# A nanobody against a Paenibacillus helix-turn-helix regulator

Near the end of a helix in the target, a helix-turn-helix transcriptional regulator from Paenibacillus, sits a histidine, whose ring can both pack against neighbours and form hydrogen bonds. Around it lie a methionine and an isoleucine in a loop, two tyrosines and several charged residues.

Target sequence: MNTEYDEQPVPMTTMDQVIHSFADHYQLTKRESEIMNLMVVYGYSNKELASHCMISEKTVKNHIEKIRNKVGAGSTRKLLSSFIVHQFTAQ

Starting nanobody: QVQLVESGGGLVQAGGSLRLSCAASGYTSSITAEGWYRQAPGKERELVAGISSSDGATYYADSVKGRFTISRDNAKNTVYLQMNSLKPEDTAVYYCAASTTTYGPKTYWGQGTQVTVSS

The two are predicted to dock like this:
Amino acid sequence: MNTEYDEQPVPMTTMDQVIHSFADHYQLTKRESEIMNLMVVYGYSNKELASHCMISEKTVKNHIEKIRNKVGAGSTRKLLSSFIVHQFTAQ
Amino acid sequence: QVQLVESGGGLVQAGGSLRLSCAASGYTSSITAEGWYRQAPGKERELVAGISSSDGATYYADSVKGRFTISRDNAKNTVYLQMNSLKPEDTAVYYCAASTTTYGPKTYWGQGTQVTVSS
Repeated sequence: MNTEYDEQPVPMTTMDQVIHSFADHYQLTKRESEIMNLMVVYGYSNKELASHCMISEKTVKNHIEKIRNKVGAGSTRKLLSSFIVHQFTAQ
Repeated sequence: QVQLVESGGGLVQAGGSLRLSCAASGYTSSITAEGWYRQAPGKERELVAGISSSDGATYYADSVKGRFTISRDNAKNTVYLQMNSLKPEDTAVYYCAASTTTYGPKTYWGQGTQVTVSS
């Protein structure tokens, strides 16, 4: 078995680092960070988020609302904009 | 990369109980969520219960709340579905599923185990 490949940590990409920085800046939980990643980087709809996370769409919407509140974004579109701006302005 | 094996299905009379098991192998550290789906003949596959790897939070479909319990044994990489007070409408093939994000989002599925509840 290729145990090293199967057990190797996921290679850190630039996008993984940006998500980590964003989540740390706004104090997102691990679940919130995962939802942010799927929604922003992979373009998941609420239905796709629900299926992947194995929760209801209502619960997805609640998580997104909590993320938006922490970030201060009035909409999901503004949340995406905040992520993009973070890449250019954050340390 | 992740393999899932279900067990514990079978024939049971209404009001009875079964416990399903789903053993995960392979790159199990990448799993972010696990759960059980079911599919009755001629119907769409539906999520029955889910459990988060990050905080252990659970989800149940309304049709099974109070009767089914999902749990996880991290040492064995195994997820269980305790099904109590079974009804004929619970008859379906039950599928274990696991989701990962490691190399892009992906969901892995078991082969399914039949649960048949007779009246």

All structures and changes in binding described here are computed, and none has been checked by experiment. Residues are numbered sequentially along each chain, not by an antibody scheme. Mutations are always in the binder, and each mutant is made from, and compared with, the running best.

At the start, the binder's CDR3 loop meets the target's His52 and tyrosines. CDR1 reaches the target's Glu34 and Cys53, while CDR2 and the framework cover its Lys30 and its loop from Met54 to Ser56.

## CDR3 and CDR2 at the target's surface

S99D, in CDR3, is predicted to be very harmful. The binder's Ser99 packs against the target's His52 and hydrogen-bonds to its backbone, whereas the mutant yields no reliable model of the complex. Aspartate is larger, charged and normally unable to donate a hydrogen bond, so it probably suits this close approach poorly.

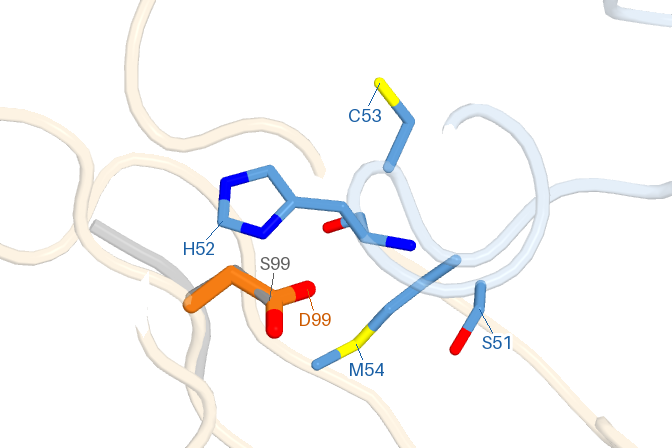
S99D beside the target's Ser51, His52, Cys53 and Met54, with the old side chain gray, the new one orange and target residues blue. Each close-up shows one of several predicted models, with close polar atoms joined by dashes; a bond that most other predictions lack is treated as absent in the text.

With K106Q, also in CDR3, predicted binding is essentially unchanged. Lysine and glutamine both only graze the target's His52, so the charge seems to matter little. The starting design remains the running best.

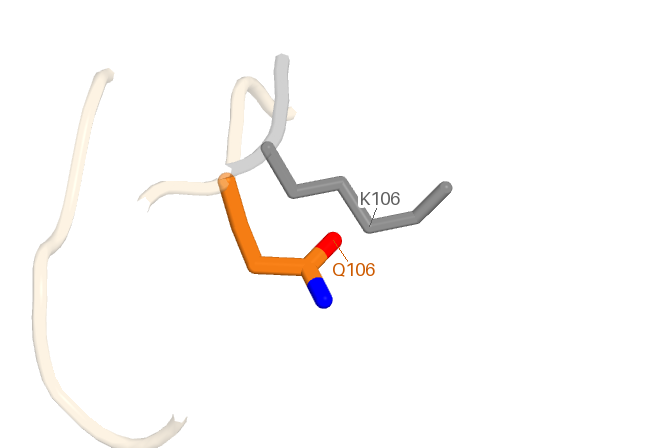
K106Q, with no target residue near enough to be drawn.

The mutant combining G50T and S54R in CDR2 with S99D and G104P in CDR3 is predicted to bind far worse. It cannot be placed on the target with confidence. The new arginine might be repelled by the target's Lys30, which the serine touched, but S99D alone already causes a large predicted loss, so the other mutations cannot be judged.

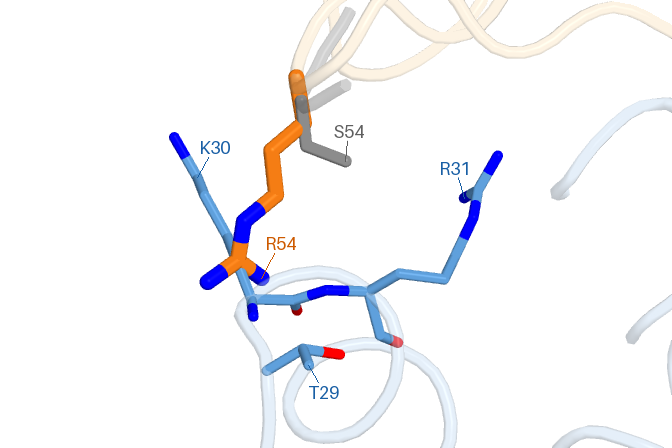
S54R, overlaid on the earlier design's pose, near the target's Thr29, Lys30 and Arg31.

## CDR1 and the target's Cys53 and Met54

A33N, in CDR1, improves predicted binding. Alanine simply rests against the target's Cys53. Asparagine keeps that contact and adds hydrogen bonds to the target's Arg31, Glu34 and His52 backbone. An amide both donates and accepts hydrogen bonds, which plausibly suits a spot between oppositely charged residues. Although the binder's Thr32 stops packing on the target's Glu34 and its Thr101 loses a bond to His52, this mutant becomes the running best.

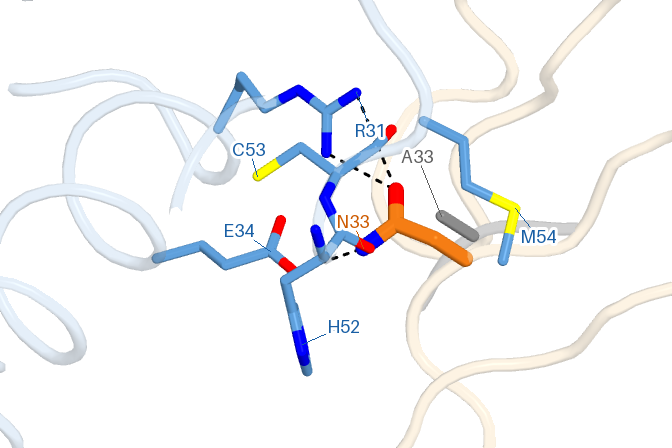
A33N among the target's Arg31, Glu34, His52, Cys53 and Met54.

At the base of CDR3, A97G is predicted to be harmless, though no help. Removing the methyl group leaves only a faint contact with the target's Met54, suggesting that this bit of packing contributes little. Alanine stays.

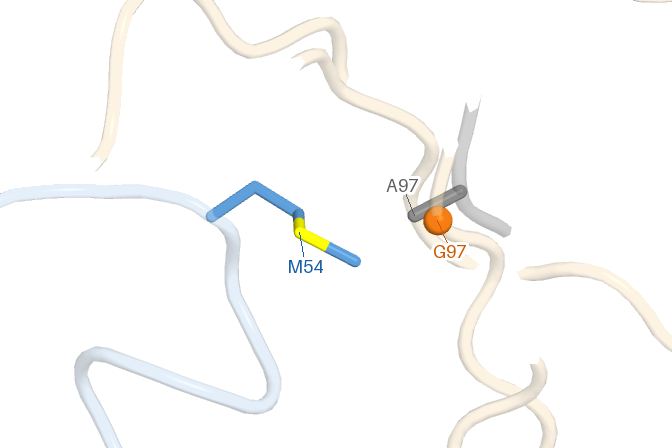
A97G next to the target's Met54.

## The target's Ile55 loop and its tyrosines

Predicted affinity is higher with Y59W in CDR2 together with T102G and Y103P in CDR3. Tryptophan keeps the tyrosine's packing on the target's Ile55 and Ser56, and its larger ring system reaches Thr59, where it both packs and forms a hydrogen bond.

In CDR3, where neither old residue had a steady contact, the backbone of Gly102 now bonds to the target's Tyr44, and Pro103 brushes Tyr42 and Tyr44. The binder's Pro105 also trades the target's Tyr42 for Glu48. The gain cannot be assigned to any one mutation, and all three pass into the running best.

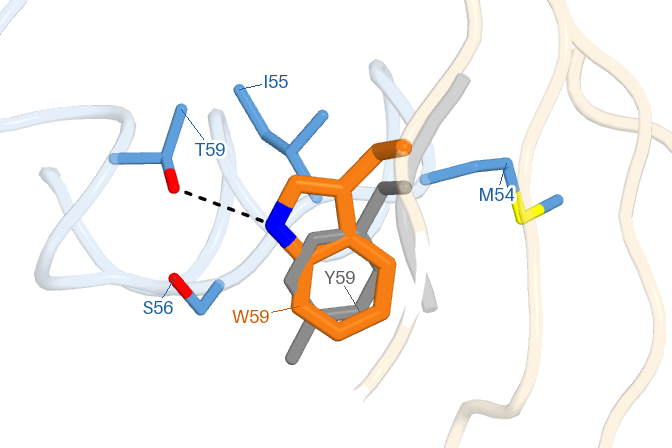
Y59W beside the target's Met54, Ile55, Ser56 and Thr59.

The CDR3 mutations S99Q, G102Y and P103L together reduce predicted binding. Glutamine reaches the target's Met54, but bonds to the backbone of Ser51 in place of His52. Neither Tyr102 nor Leu103 of the binder finds a lasting contact, and the bond to the target's Tyr44 disappears. Any of these changes could contribute, and none is kept.

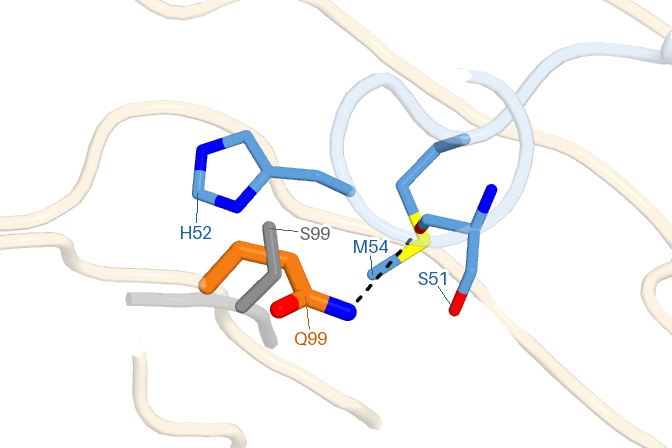
S99Q near the target's Ser51, His52 and Met54.

With W59Q, T100S, P103W and P105N, the nanobody is predicted to bind worse. Gln59 hydrogen-bonds to the target's Thr59 and Ser56 backbone, but packs only on Ile55. In CDR3, Asn105 gives up the proline's packing on the target's Tyr44 and Glu48, Trp103 gains packing on Tyr42, and position 100 remains peripheral. Polar amides may be poor substitutes for the rings at binder positions 59 and 105.

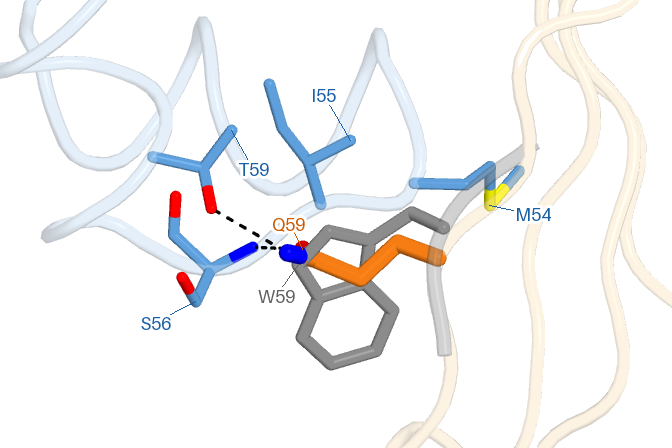
W59Q against the target's Met54, Ile55, Ser56 and Thr59.

G35T, S52H, W59L and T101S in combination sharply lower predicted affinity. No dependable complex emerges, so only the old contacts offer clues. The binder's Gly35 lies near the target's Met54, and its Ser52 near Arg31 and Glu34, where larger side chains may not fit. Leucine also cannot make the tryptophan's hydrogen bond to the target's Thr59.

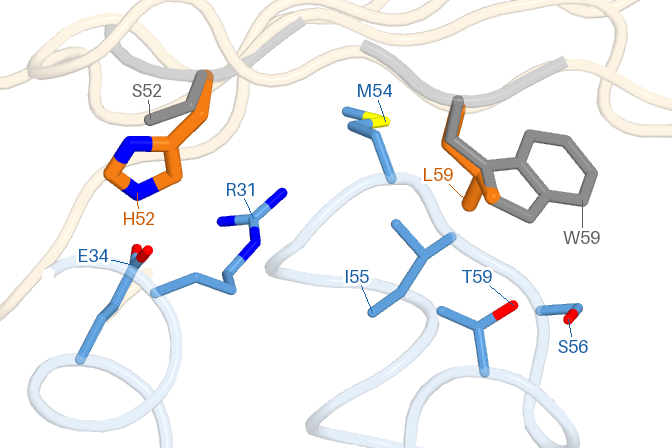
S52H and W59L, overlaid on the earlier design's pose, with the target's Arg31, Glu34, Met54, Ile55, Ser56 and Thr59.

G102L, at the tip of CDR3, leaves predicted binding about the same. The backbone bond to the target's Tyr44 goes, and the binder's Pro105 shifts from the target's Glu48 back to Tyr42. That bond therefore appears dispensable, a reminder that a contact gained in an improved mutant need not explain the improvement. The running best keeps its glycine.

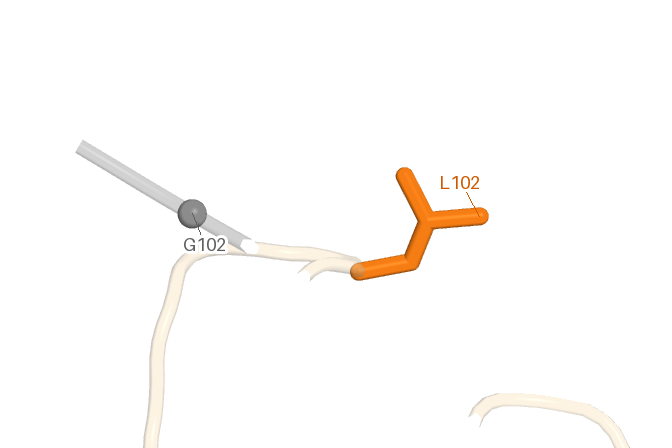
G102L, with the old binder overlaid on the new pose and no target residue close enough to draw.

## Around the target's Ser51, His52 and Met54

The set G50F, S52D and A97K is predicted to be severely harmful. The model offers no trustworthy binding position. The binder's Gly50 and Ala97 both border the target's Met54, so a phenyl ring and a long charged chain may crowd it. The new aspartate would also lie near the target's like-charged Glu34.

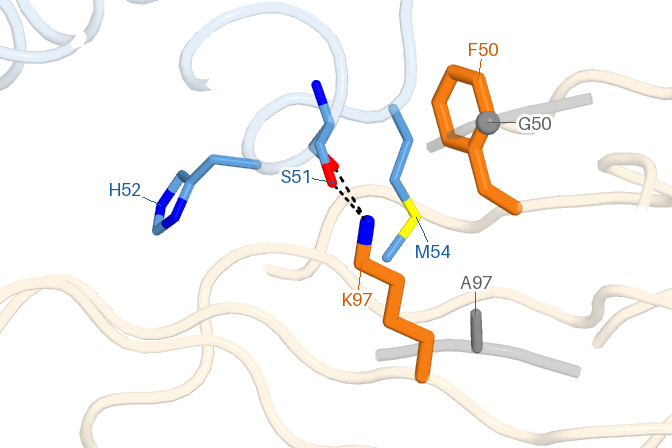
A97K and G50F near the target's Ser51, His52 and Met54.

Combining A57S in CDR2 with T101A, G104P and T107N in CDR3 is predicted to be helpful. Asn107 hydrogen-bonds to the target's Ser51, which threonine hardly reached. Ala101 loosens its contact with the target's Tyr42 and the bond from Gly102 is lost, but the binder's Pro105 now packs on the target's Leu38, Tyr42 and Tyr44. The binder's Asn33 also gains packing on the target's Met54.

Pro104 only skims the surface and may act by stiffening the loop, while Ser57 has no steady target contact. Their individual contributions are unresolved, and all four mutations are carried into the running best.

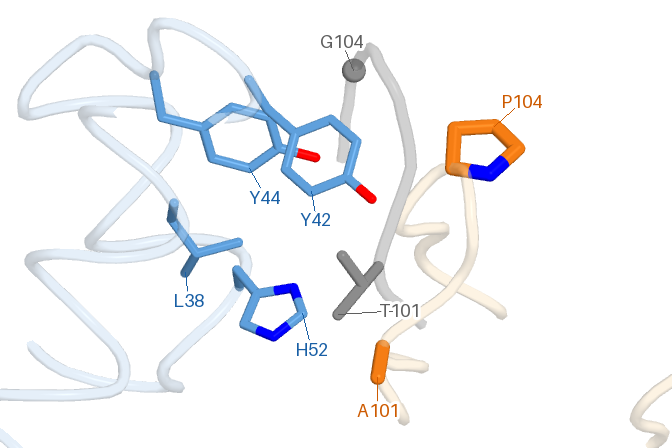
T101A and G104P beside the target's Leu38, Tyr42, Tyr44 and His52.

For N33S, G35N, S54V and P105D together, predicted binding is greatly reduced. The mutant's placement is too uncertain to show contacts. Serine is probably too short to reproduce the hydrogen bonds of the binder's Asn33, and aspartate puts a charge where proline lay against the target's leucine and tyrosines.

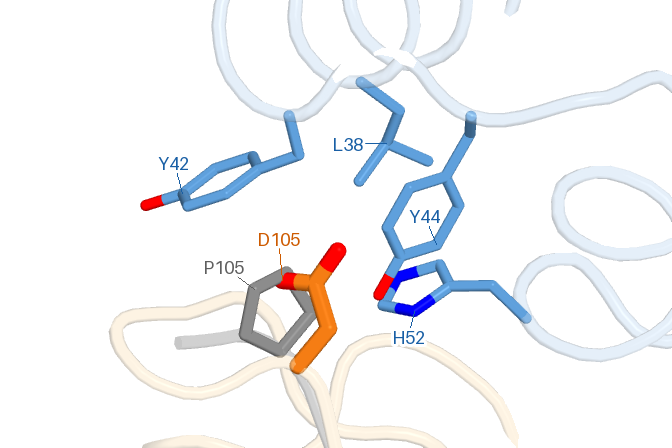
P105D, overlaid on the earlier design's pose, facing the target's Leu38, Tyr42, Tyr44 and His52.

S99L on its own lowers predicted affinity. Leucine packs on the target's His52 and Met54 but cannot form the serine's bond to the His52 backbone. Nearby, the binder's Ala97, Pro105 and Asn107 lose contacts with the target's Met54, Leu38 and Ser51, respectively. The extra bulk seems to displace CDR3, costing more than the new packing returns.

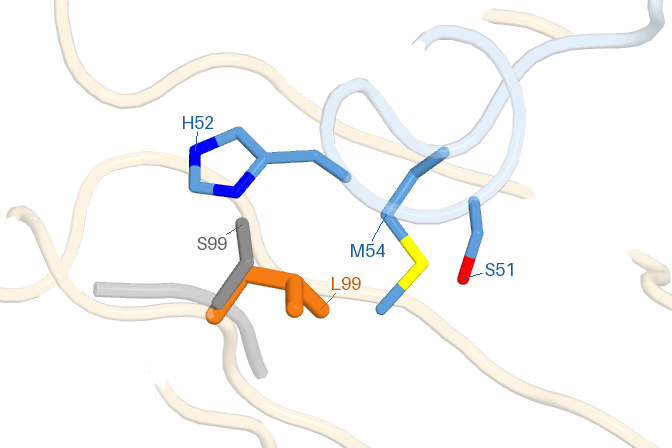
S99L beside the target's Ser51, His52 and Met54.

## Across the three CDR loops

A mutant carrying E34T, W59I, S99T and N107Q is predicted to bind worse. Ile59 retains only the target's Ile55, losing Ser56 and Thr59, and the longer Gln107 no longer bonds to the target's Ser51. Thr99 preserves the serine's contacts, and binder position 34 stays marginal. The losses at 59 and 107 are thus plausible causes, although contacts also shift elsewhere.

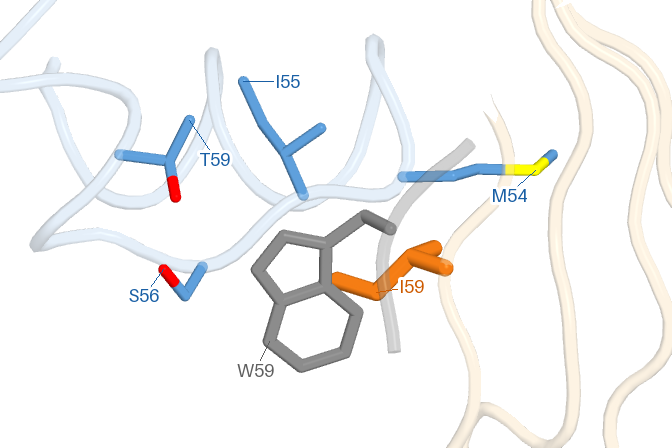
W59I beside the target's Met54, Ile55, Ser56 and Thr59.

N33M and E34F in CDR1, with S54Q in CDR2, bring a steep fall in predicted affinity. No convincing complex is obtained. Methionine lacks the amide that linked binder position 33 to the target's Arg31, Glu34 and His52, though the bulky phenylalanine could also disturb the fit near the target's Met54.

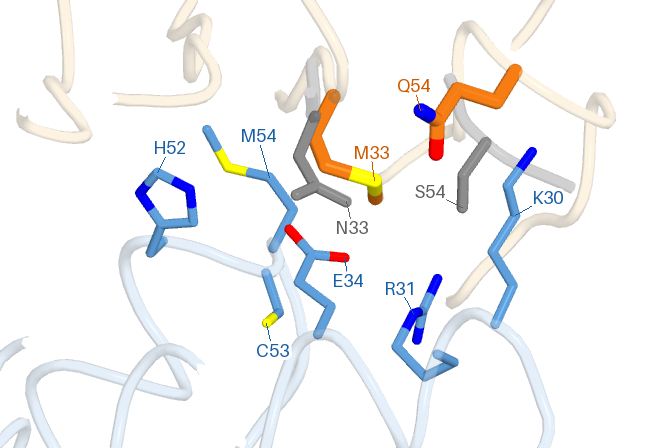
N33M and S54Q with the target's Lys30, Arg31, Glu34, His52, Cys53 and Met54.

With T32S, N33L, S52I and D55N, predicted binding is much reduced. Here too the binding position is unresolved. Leucine resembles asparagine in size but offers no side-chain hydrogen bonds, consistent with a need for polarity at binder position 33. The other mutations, including a bulkier residue near the target's Arg31, may share responsibility.

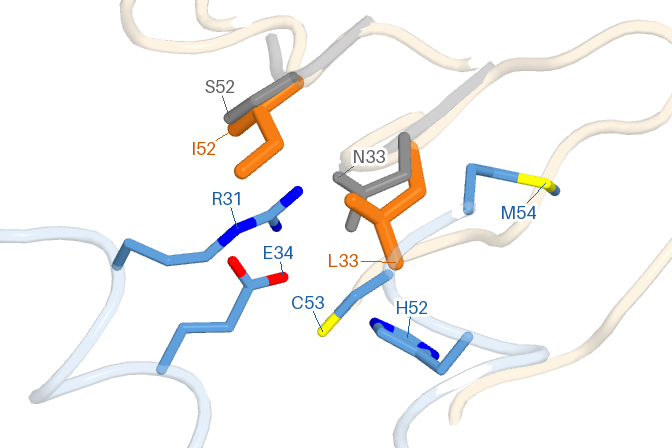
N33L and S52I, overlaid on the earlier design's pose, with the target's Arg31, Glu34, His52, Cys53 and Met54.

S52G and S57G in CDR2, joined by P105W in CDR3, are predicted to be harmful. Tryptophan packs on the target's Tyr44 and His52, and its backbone bonds to Tyr44, but it abandons Leu38 and Tyr42. Compact proline may fit this patch better. The glycines change no contacts, although they could make CDR2 more flexible.

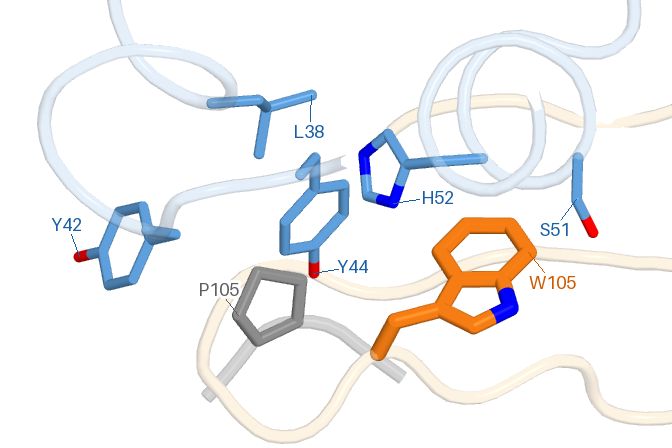
P105W among the target's Leu38, Tyr42, Tyr44, Ser51 and His52.

Predicted affinity is lower for D55E, S99K and T100N together. The binder's Glu55 gains a salt bridge to the target's Arg31, and Asn100 stays peripheral. Lys99, however, exchanges the bond to the target's His52 backbone for bonding to Ser51, and the binder's Ala97, Pro105 and Asn107 lose the same contacts as with S99L. Bulk at position 99 may outweigh any benefit from the salt bridge.

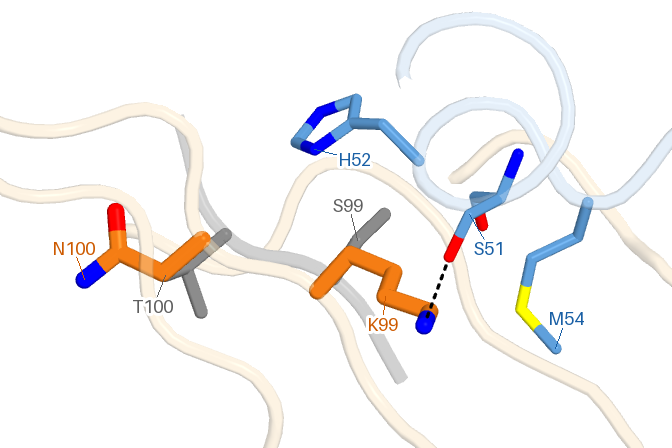
S99K and T100N near the target's Ser51, His52 and Met54.

## What the target wants from a binder

The best design overall carries A33N, A57S, Y59W, T101A, T102G, Y103P, G104P and T107N. It is predicted to bind far better than the starting nanobody, and its interface is modelled with confidence.

Final nanobody: QVQLVESGGGLVQAGGSLRLSCAASGYTSSITNEGWYRQAPGKERELVAGISSSDGSTWYADSVKGRFTISRDNAKNTVYLQMNSLKPEDTAVYYCAASTAGPPPKNYWGQGTQVTVSS

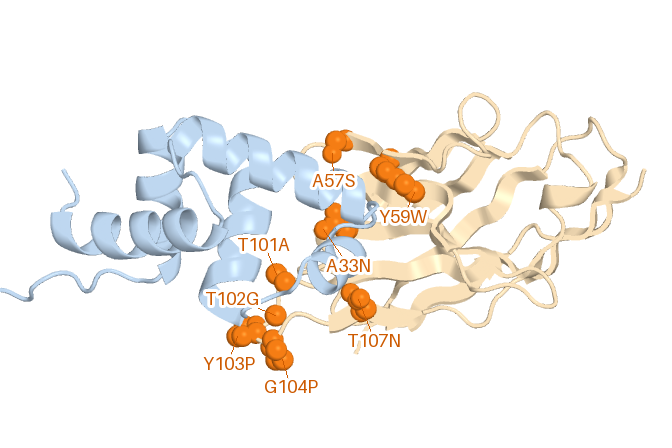
The whole final complex, with the target pale blue, the binder pale orange and side chains that differ from the start as orange spheres.

The predictions favor compact polar side chains around the target's His52. Single mutations give the clearest evidence: asparagine at binder position 33 links the target's Arg31, Glu34 and His52 backbone, and serine at 99 bonds to that backbone without crowding it. The binder's Thr32 and Asn107 extend the network to the target's His52 and Ser51.

On either side, the predictions favor rings, though this evidence comes from combined mutations. Tryptophan at binder position 59 covers the target's Ile55, Ser56 and Thr59, and proline at 105 fits against Leu38, Tyr42 and Tyr44. The framework's Tyr37 and Leu47 supply hydrophobic packing around the target's Met54. Binder positions 102 and 106 tolerate the single changes tried, as does 97 when made smaller.

The models argue against charge or bulk at binder position 99 and, less directly, against losing the amide at 33 or enlarging the small residues at 35, 50, 52 and 97. They favor new contacts that leave the existing fit around the target's His52 and Met54 intact.